Minibinder design against bacterial phosphoheptose isomerase

Target sequence: MENKIKKILLESAKLSATLANDPKVSRVIGKITQDIVKSLRNGGKVIVFGNGGSAADSQHFACELIGRFKRQRRSIPAIALTTNAATLTAIANDYNFNAIFSRQVCGLGKRGDVAIGISTSGNSQNVLEAIKKANKLKLVTVGITGKSGGKLKPLCKHALCVPSSDVPRIQELHAIAIHVIAELVEEFCQ

Starting binder: SLEDMTPEERREYRLLDIRFALEDYRDFMKEHGGETGEEALEFNREAIEFNLLKIEKAIEDFLAI

Computed backbone of the complex, before any changes:
């Protein structure tokens, strides 16, 4: 048992080191940060969404921006599309489950806002539909996903791909990436 | 940042944008380009157009140096 626990923890650490040493990863995170800061300076907001553990990540990221991360500063406009159960169930019931995020993007998204879709597989249909809608509405599109990027990667302006196929490990690195982005956005947004 | 770079460093930075956009397109075609069926063709049509625009933008940014 203890050797298995250590192996699991070390796997997460190895993935973090892999990301840190990949200049494409640092470049993508930098571009995501720059586009968020640019959007905020132009009066835009961050819209973030995903399913299950990625719904939790979406809420976590929005919280770090609306609240604060490390700095005392003005609240940063961000909304996770995963929190209003009435909206989610109404859209799923009256339309379909694949529309639960895209319909919210349609109602809440404005040109120049940043839409962030989080999907460990990159193939979650409700995330893909929301990103397609965001592209049509001229939002900046960001994907946060796993090794292959799935269908999400080629539909987004920026895509961060954690080099793993193991969902829990991907989500651990997504949490790290969200914190990195929040720290940088908070630093450069005044 | 770009403002802190020499002209050569900015050129290299923008060349990497082009290289990564091309790599992304190649990866997309390897993963999805052979898929058939009405849904797959519609997805591919959308993704191809979006990725070609990304490559064009990267080239435009390089040429603007």
């Amino acid at each position: 048992m203890e050797n298995k626990i250590k192996k699991i923890l070390l796997e997460s650490a190895k993935l973090s080191a892999t990301l840190a040493n990949d200049p494409k990863v640092s470049r993508v995170i930098g571009k995501i940060t720059q586009d968020i800061v640019k959007s905020l300076r132009n009066g835009g907001k961050v819209i973030v969404f995903g399913n299950g553990g990625s719904a939790a990540d979406s809420q976590h990221f929005a919280c770090e921006l609306i609240g604060r991360f490390k700095r005392q500063r003005r609240s940063i406009p961000a909304i996770a599309l995963t929190t209003n159960a009435a909206t989610l169930t109404a859209i799923a019931n009256d339309y379909n489950f694949n529309a639960i995020f895209s319909r919210q993007v349609c109602g809440l998204g404005k040109r120049g806002d940043v839409a962030i879709g989080i999907s460990t597989s990159g193939n979650s249909q409700n995330v893909l539909e929301a990103i397609k809608k965001a592209n049509k509405l001229k939002l900046v599109t960001v994907g946060i996903t796993g090794k292959s990027g799935g269908k999400l990667k080629p539909l987004c302006k920026h895509a961060l791909c954690v080099p793993s196929s193991d969902v829990p490990r991907i989500q651990e690195l997504h949490a790290i990436a969200i914190h990195v982005i929040a720290e940088l956005v908070e630093e450069f947004c005044q | 940042s770009l403002e802190d770079m020499t002209p050569e460093e900015r050129r290299e930075y923008r060349l990497l944008d082009i290289r990564f956009a091309l790599e992304d397109y190649r990866d997309f075609m390897k993963e999805h380009g052979g898929e058939t069926g009405e849904e797959a063709l519609e997805f591919n049509r959308e993704a191809i157009e979006f990725n070609l625009l990304k490559i064009e933008k990267a080239i435009e940014d390089f040429l603007a140096i």

Nothing here is measured in a lab: every structure and every effect is a computational prediction.

Round 1. With glutamine in place of Leu16 and phenylalanine in place of His32, the binder is predicted to bind more tightly. Gln16 rests against the target's Arg27, which leucine only grazed. Phe32 trades a hydrogen bond to the target's Gly150 backbone for packing against Gly150 and Lys151. Either closer fit could explain the gain, and both enter the parent sequence.

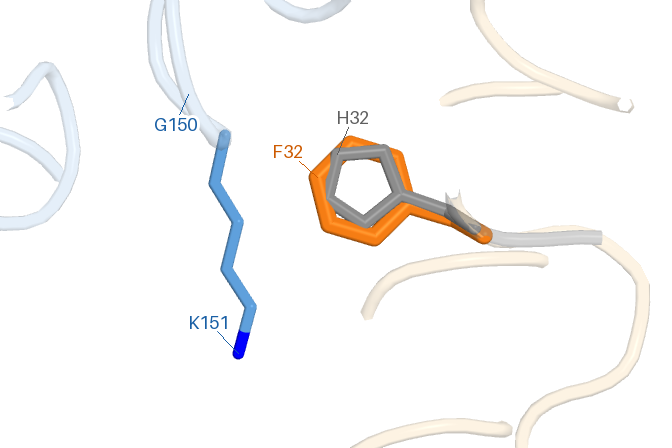
Phenylalanine in place of His32 near Gly150 and Lys151, with the old side chain gray, the new one orange and target residues blue. Only one of the repeated predictions is pictured each time, with dashes for its possible hydrogen bonds; the text goes by what most predictions agree on, which may be fewer bonds.

Round 2. Asparagine in place of Asp17, tyrosine in place of Glu46 and methionine in place of Phe50 weaken predicted binding. Salt bridges from position 17 to the target's Arg27 and Lys31 shrink to a hydrogen bond with Arg27. Tyr46 exchanges a salt bridge with target Lys132 for contacts with Asn135 and Leu155, while Met50 hardly fills the ring's place. Lost charge pairing may contribute, and the parent stays.

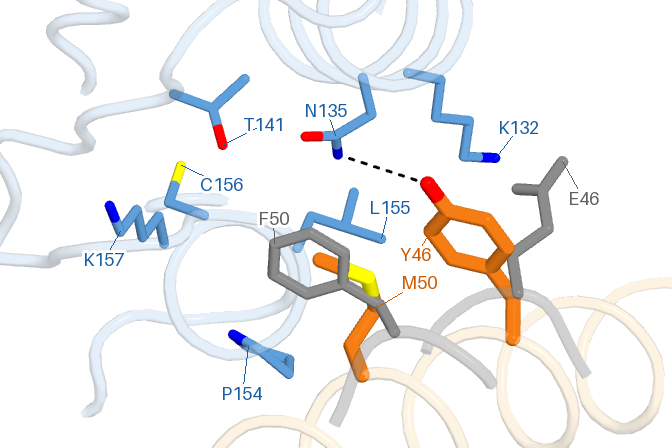
Methionine in place of Phe50 and tyrosine in place of Glu46, near target Lys132, Asn135 and Leu155.

Round 3. For phenylalanine in place of Tyr13 and aspartate in place of Phe43, the predicted effect is strongly negative. No reliable complex emerges, and neither is kept. In the parent, Tyr13 lies against the target's Arg27 and Phe43 covers its Lys151, Pro154 and Leu155. A charge probably suits that largely nonpolar patch poorly.

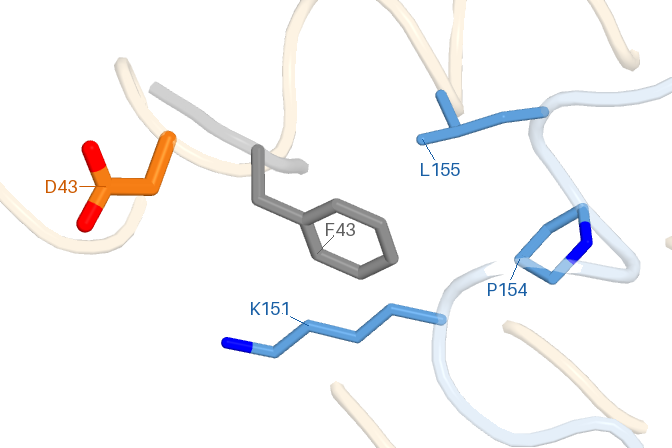
Aspartate in place of Phe43, overlaid on the parent's pose, near target Lys151, Pro154 and Leu155.

Round 4. Aspartate in place of Tyr13, glutamate in place of Phe20 and aspartate in place of Phe43 make predicted binding much weaker. The binder again has no dependable placement and is discarded. Acids might seem suited to the target's Lys24, Arg27 and Lys151, but the rings they replace packed against those residues, whose long stems offer nonpolar surface.

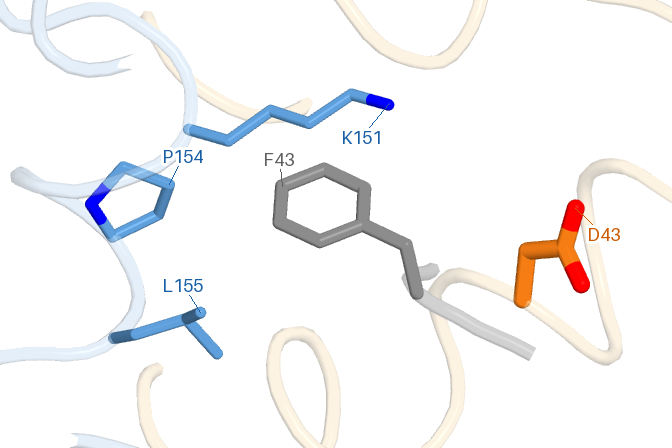
Aspartate in place of Phe43, superimposed on the parent's pose beside target Lys151, Pro154 and Leu155.

Round 5. Glutamine in place of Phe20 leaves predicted binding about the same. Packing against the target's Lys24 and Arg27 dwindles to a brush with Lys24, and binder Asp24 loses its salt bridges to target Lys24 and Lys153. The contacts do not explain this tolerance. The parent keeps phenylalanine.

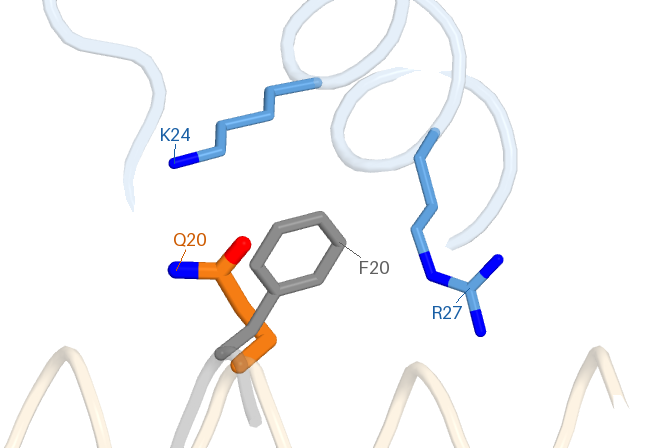
Glutamine in place of Phe20, near target Lys24 and Arg27.

Round 6. With tyrosine in place of Phe32 and isoleucine in place of Ala47, the binder is predicted to bind far more weakly. Tyr32 adds a hydrogen bond to target Asn123, and Ile47 presses on target Lys151 and Pro154. However, binder Phe43 shifts from Pro154 and Leu155 toward Leu128 and Lys132, suggesting that the added bulk displaces it. Both substitutions are dropped.

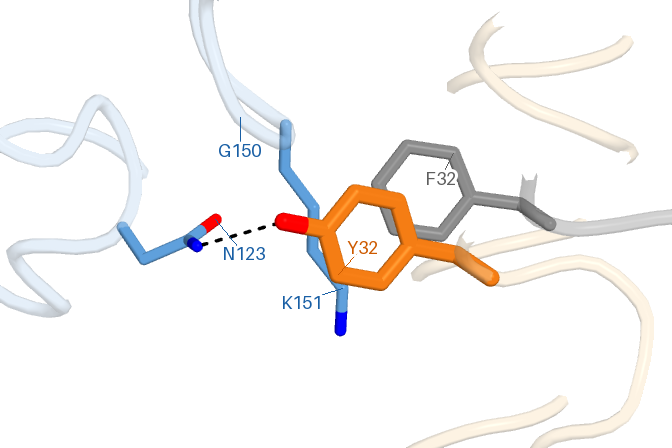
Tyrosine in place of Phe32, near target Asn123, Gly150 and Lys151.

Round 7. Tyrosine in place of Phe20, tyrosine in place of Glu23 and proline in place of Glu46 have a large negative predicted effect. The variant cannot be positioned reliably and is set aside. The glutamates had paired with the target's Lys24 and Lys132, respectively, and proline may also distort the binder's second helix.

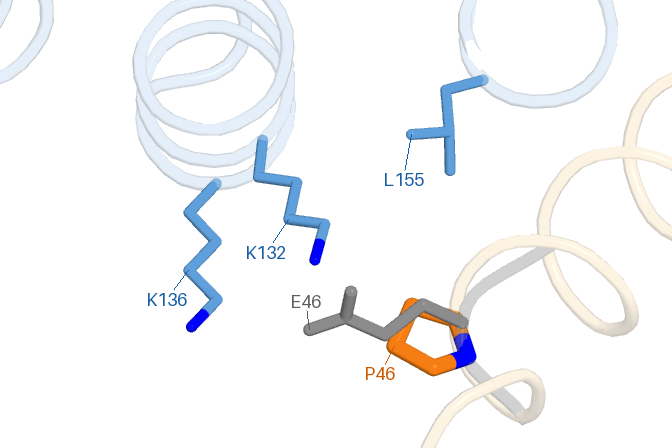
Proline in place of Glu46, overlaid on the parent's pose, near target Lys132, Lys136 and Leu155.

Round 8. Arginine in place of Met29 strengthens predicted binding and joins the parent sequence. Neither side chain contacts the target consistently, and binder Asp27 loses its salt bridge to target Lys153, so the contacts leave the gain unexplained.

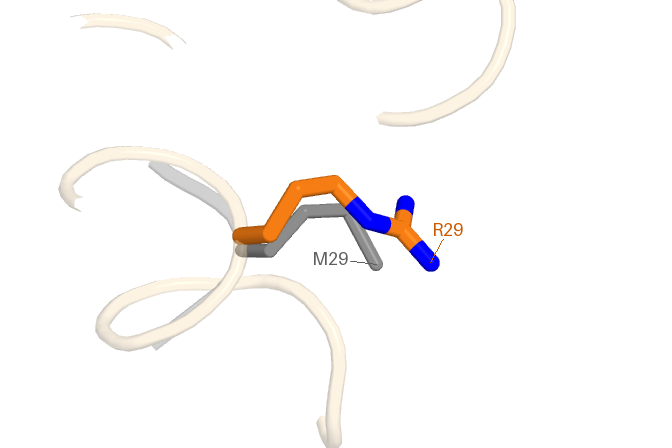
Arginine in place of Met29, with no target residue close enough to show.

Round 9. With leucine in place of Pro7, tyrosine in place of Phe20 and valine in place of Phe50, predicted binding is stronger. Position 7 stays off the interface, and Tyr20 preserves packing on target Lys24 and Arg27. Val50 touches only Leu155 and Cys156, giving up Asn135 and Lys157, while binder Ala47 now meets target Pro154. The smaller side chain may let the helix settle closer, though its contribution is not isolated. All three carry forward.

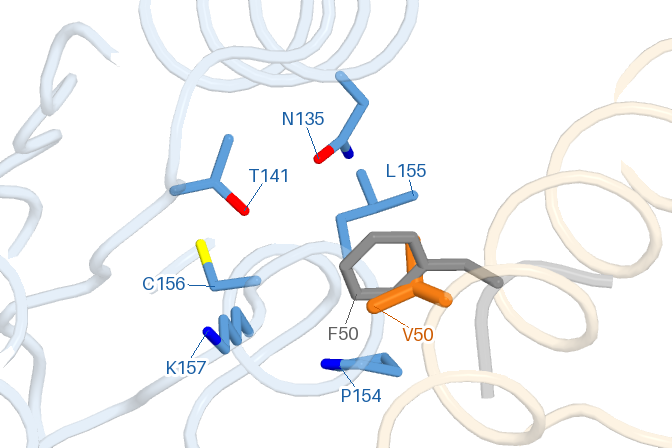
Valine in place of Phe50, near target Asn135, Leu155, Cys156 and Lys157.

Round 10. Leucine in place of Asp61 and tyrosine in place of Phe62 have an essentially neutral predicted effect. Both positions, near the binder's C terminus, lack lasting target contacts before and after, although binder Val50 slips off target Cys156. The parent is unchanged.

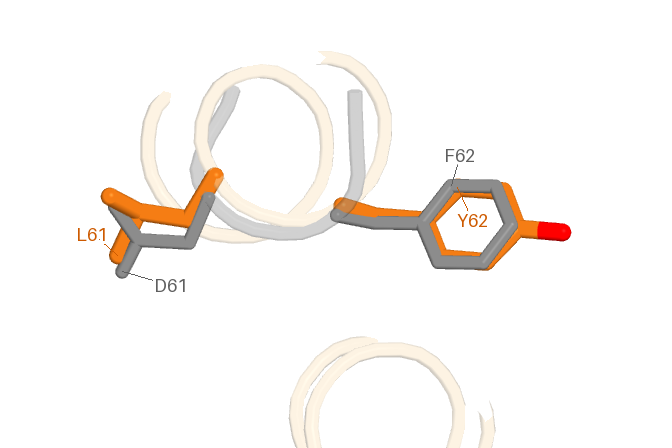
Leucine in place of Asp61 and tyrosine in place of Phe62, with no target residue within view.

Round 11. With aspartate in place of Glu46, predicted binding hardly changes. The shorter acid only skims the target's Lys132 and Leu155 and forms no salt bridge, so that pairing appears dispensable. Glutamate stays.

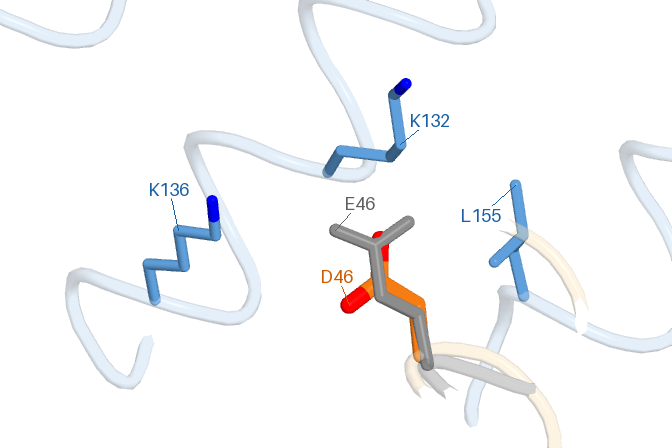
Aspartate in place of Glu46, near target Lys132, Lys136 and Leu155.

Round 12. For glutamine in place of Asn51 and glutamate in place of Lys57, the predicted effect is positive. The longer Gln51 keeps the hydrogen bond to the target's Pro154 backbone and also packs against that proline. Position 57, previously without steady contact, forms a salt bridge with Lys157 in a target loop. Either could account for the gain, and both are adopted.

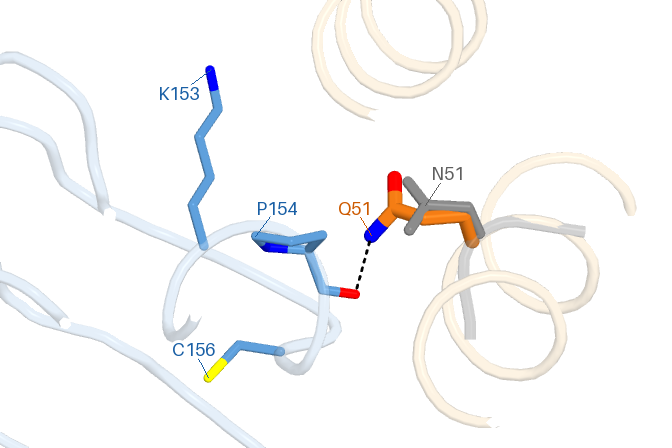
Glutamine in place of Asn51, near target Lys153, Pro154 and Cys156.

Round 13. Aspartate in place of Glu57 leaves predicted binding level. The salt bridge to target Lys157 survives, suggesting that either acid has enough reach. The parent retains Glu57.

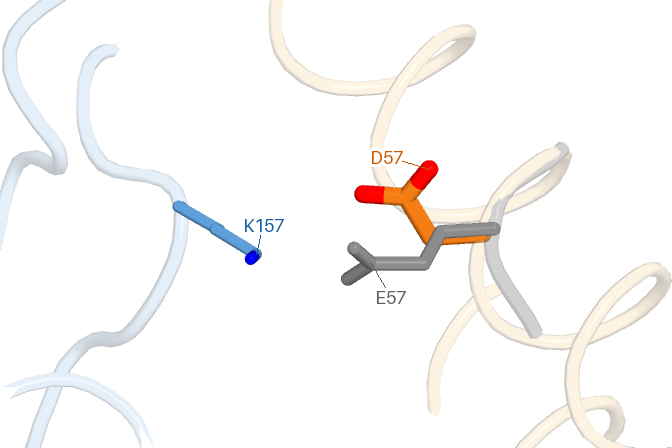
Aspartate in place of Glu57, beside target Lys157.

Round 14. Serine in place of Asp17, valine in place of Tyr20 and isoleucine in place of Phe32 make predicted binding much weaker. Ser17 offers target Arg27 and Lys31 hydrogen bonds instead of salt bridges, Val20 scarcely reaches Arg27, and Ile32 leaves Gly150 and Lys151. Binder Asp24 and Glu46 also lose their salt bridges. The first helix seems to loosen along its length, and the parent stands.

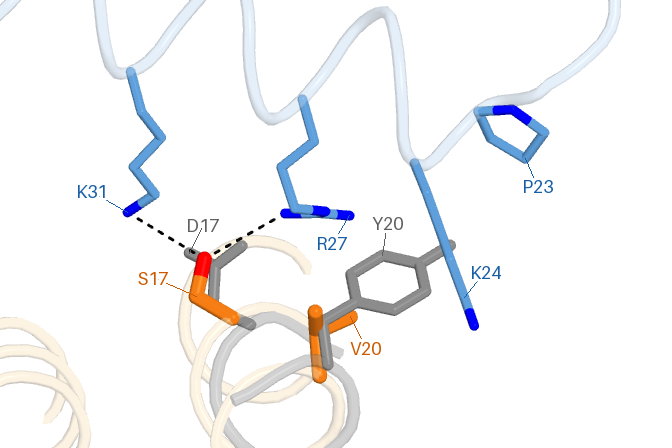
Serine in place of Asp17 and valine in place of Tyr20, near target Lys24, Arg27 and Lys31.

Round 15. With valine in place of Glu46 and tryptophan in place of Lys54, the binder is predicted to bind more weakly. Val46 leaves target Lys132 for Leu155, and Trp54 lies against target Lys157, which lysine only brushed. Since Asp46 managed without the salt bridge, the cost may come from losing the negative charge altogether or from tryptophan's bulk. Neither is retained.

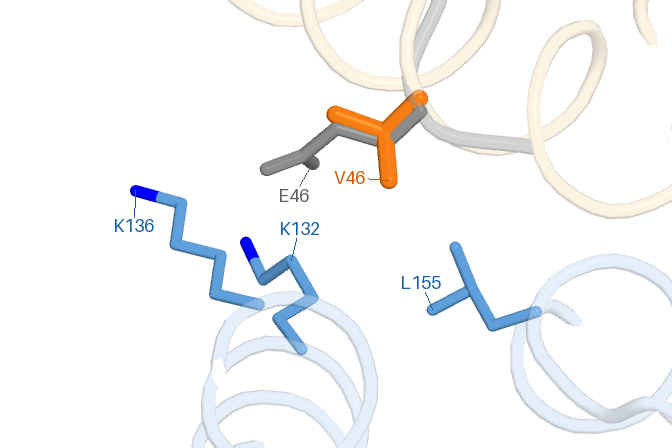
Valine in place of Glu46, near target Lys132, Lys136 and Leu155.

Round 16. Glutamate in place of Asp27 makes no appreciable difference to predicted binding. The longer acid forms a salt bridge with target Lys153, and binder Phe32 gains contact with target Pro154. These additions appear to be worth little, and Asp27 remains.

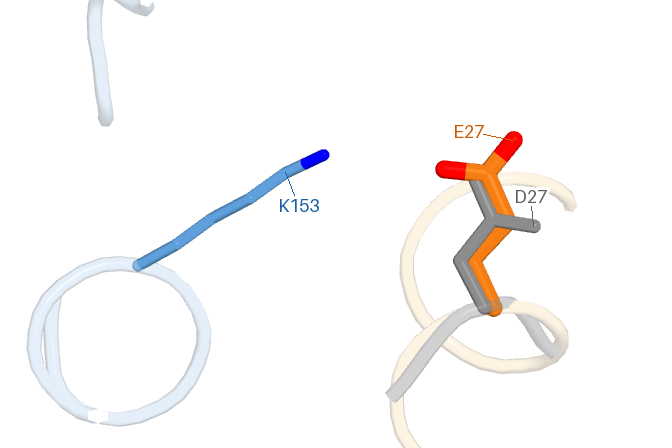
Glutamate in place of Asp27, beside target Lys153.

Round 17. For glycine in place of Phe43 and leucine in place of Val50, the predicted effect is strongly negative. Leu50 keeps valine's contacts, but Gly43 uncovers the target's Lys151, Pro154 and Leu155, and binder Glu46 and Glu57 lose their salt bridges. The missing ring and glycine's poor helix propensity are likely causes. The pair is rejected.

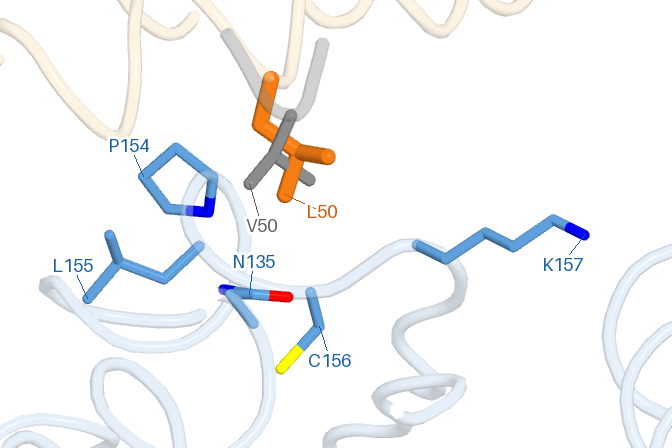
Leucine in place of Val50, near target Leu155 and Cys156.

Round 18. With asparagine in place of Tyr20, serine in place of Glu31 and asparagine in place of Glu57, predicted binding is far weaker. Asn20 keeps target Lys24 but loses Arg27, Ser31 gives up a faint contact with target Ser148, and Asn57 no longer pairs with target Lys157. Binder Phe32 also lifts off Gly150 and Lys151. These losses may add up, and the parent is kept.

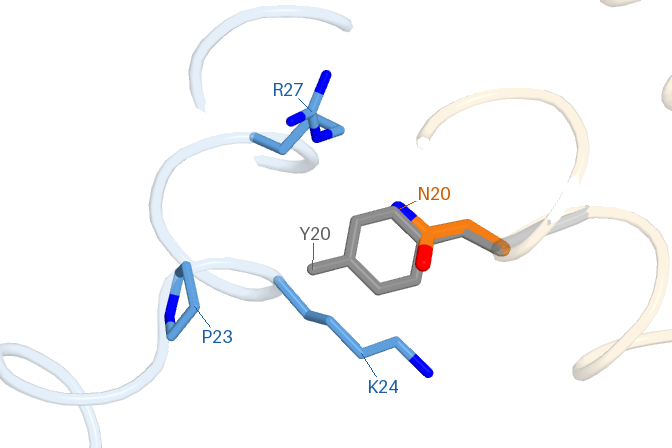
Asparagine in place of Tyr20, near target Pro23, Lys24 and Arg27.

The best design comes from round 12 and carries the substitutions of rounds 1, 8, 9 and 12. It is predicted to bind far more tightly than the starting binder, with a confidently modelled interface.

Final binder: SLEDMTLEERREYRLQDIRYALEDYRDFRKEFGGETGEEALEFNREAIEVQLLKIEEAIEDFLAI

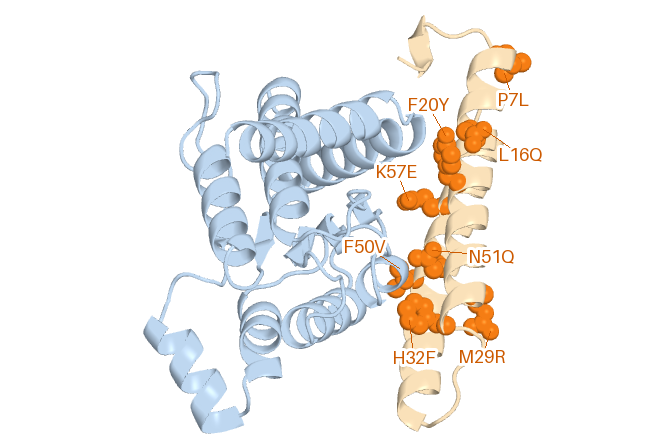
The final complex, with the target pale blue, the binder pale orange and side chains that differ from the start as orange spheres.

The predictions favor a binder that covers the target's nonpolar patch and sets acids against the surrounding basic residues. On the second helix, that means Phe43 over target Lys151, Pro154 and Leu155, small nonpolar side chains at 47 and 50, and Gln51 bonding to the Pro154 backbone. An acid of either length suits position 57, opposite target Lys157, and position 46, near target Lys132.

On the first helix, the favored design has Phe32 against target Gly150 and Lys151, Asp17 paired with Arg27 and Lys31, and Glu23 and Asp24 paired with Lys24. Tyr13, Gln16 and Tyr20 pack along Arg27, although position 20 also tolerates glutamine. Arg29 helps without a steady contact.

The predictions argue against replacing Phe43 with aspartate or glycine, neutralizing the acids at 17, 46 or 57, putting proline in the second helix, and enlarging positions 32 and 47 together. Each warning rests on combined substitutions, so the cost of any single one is uncertain.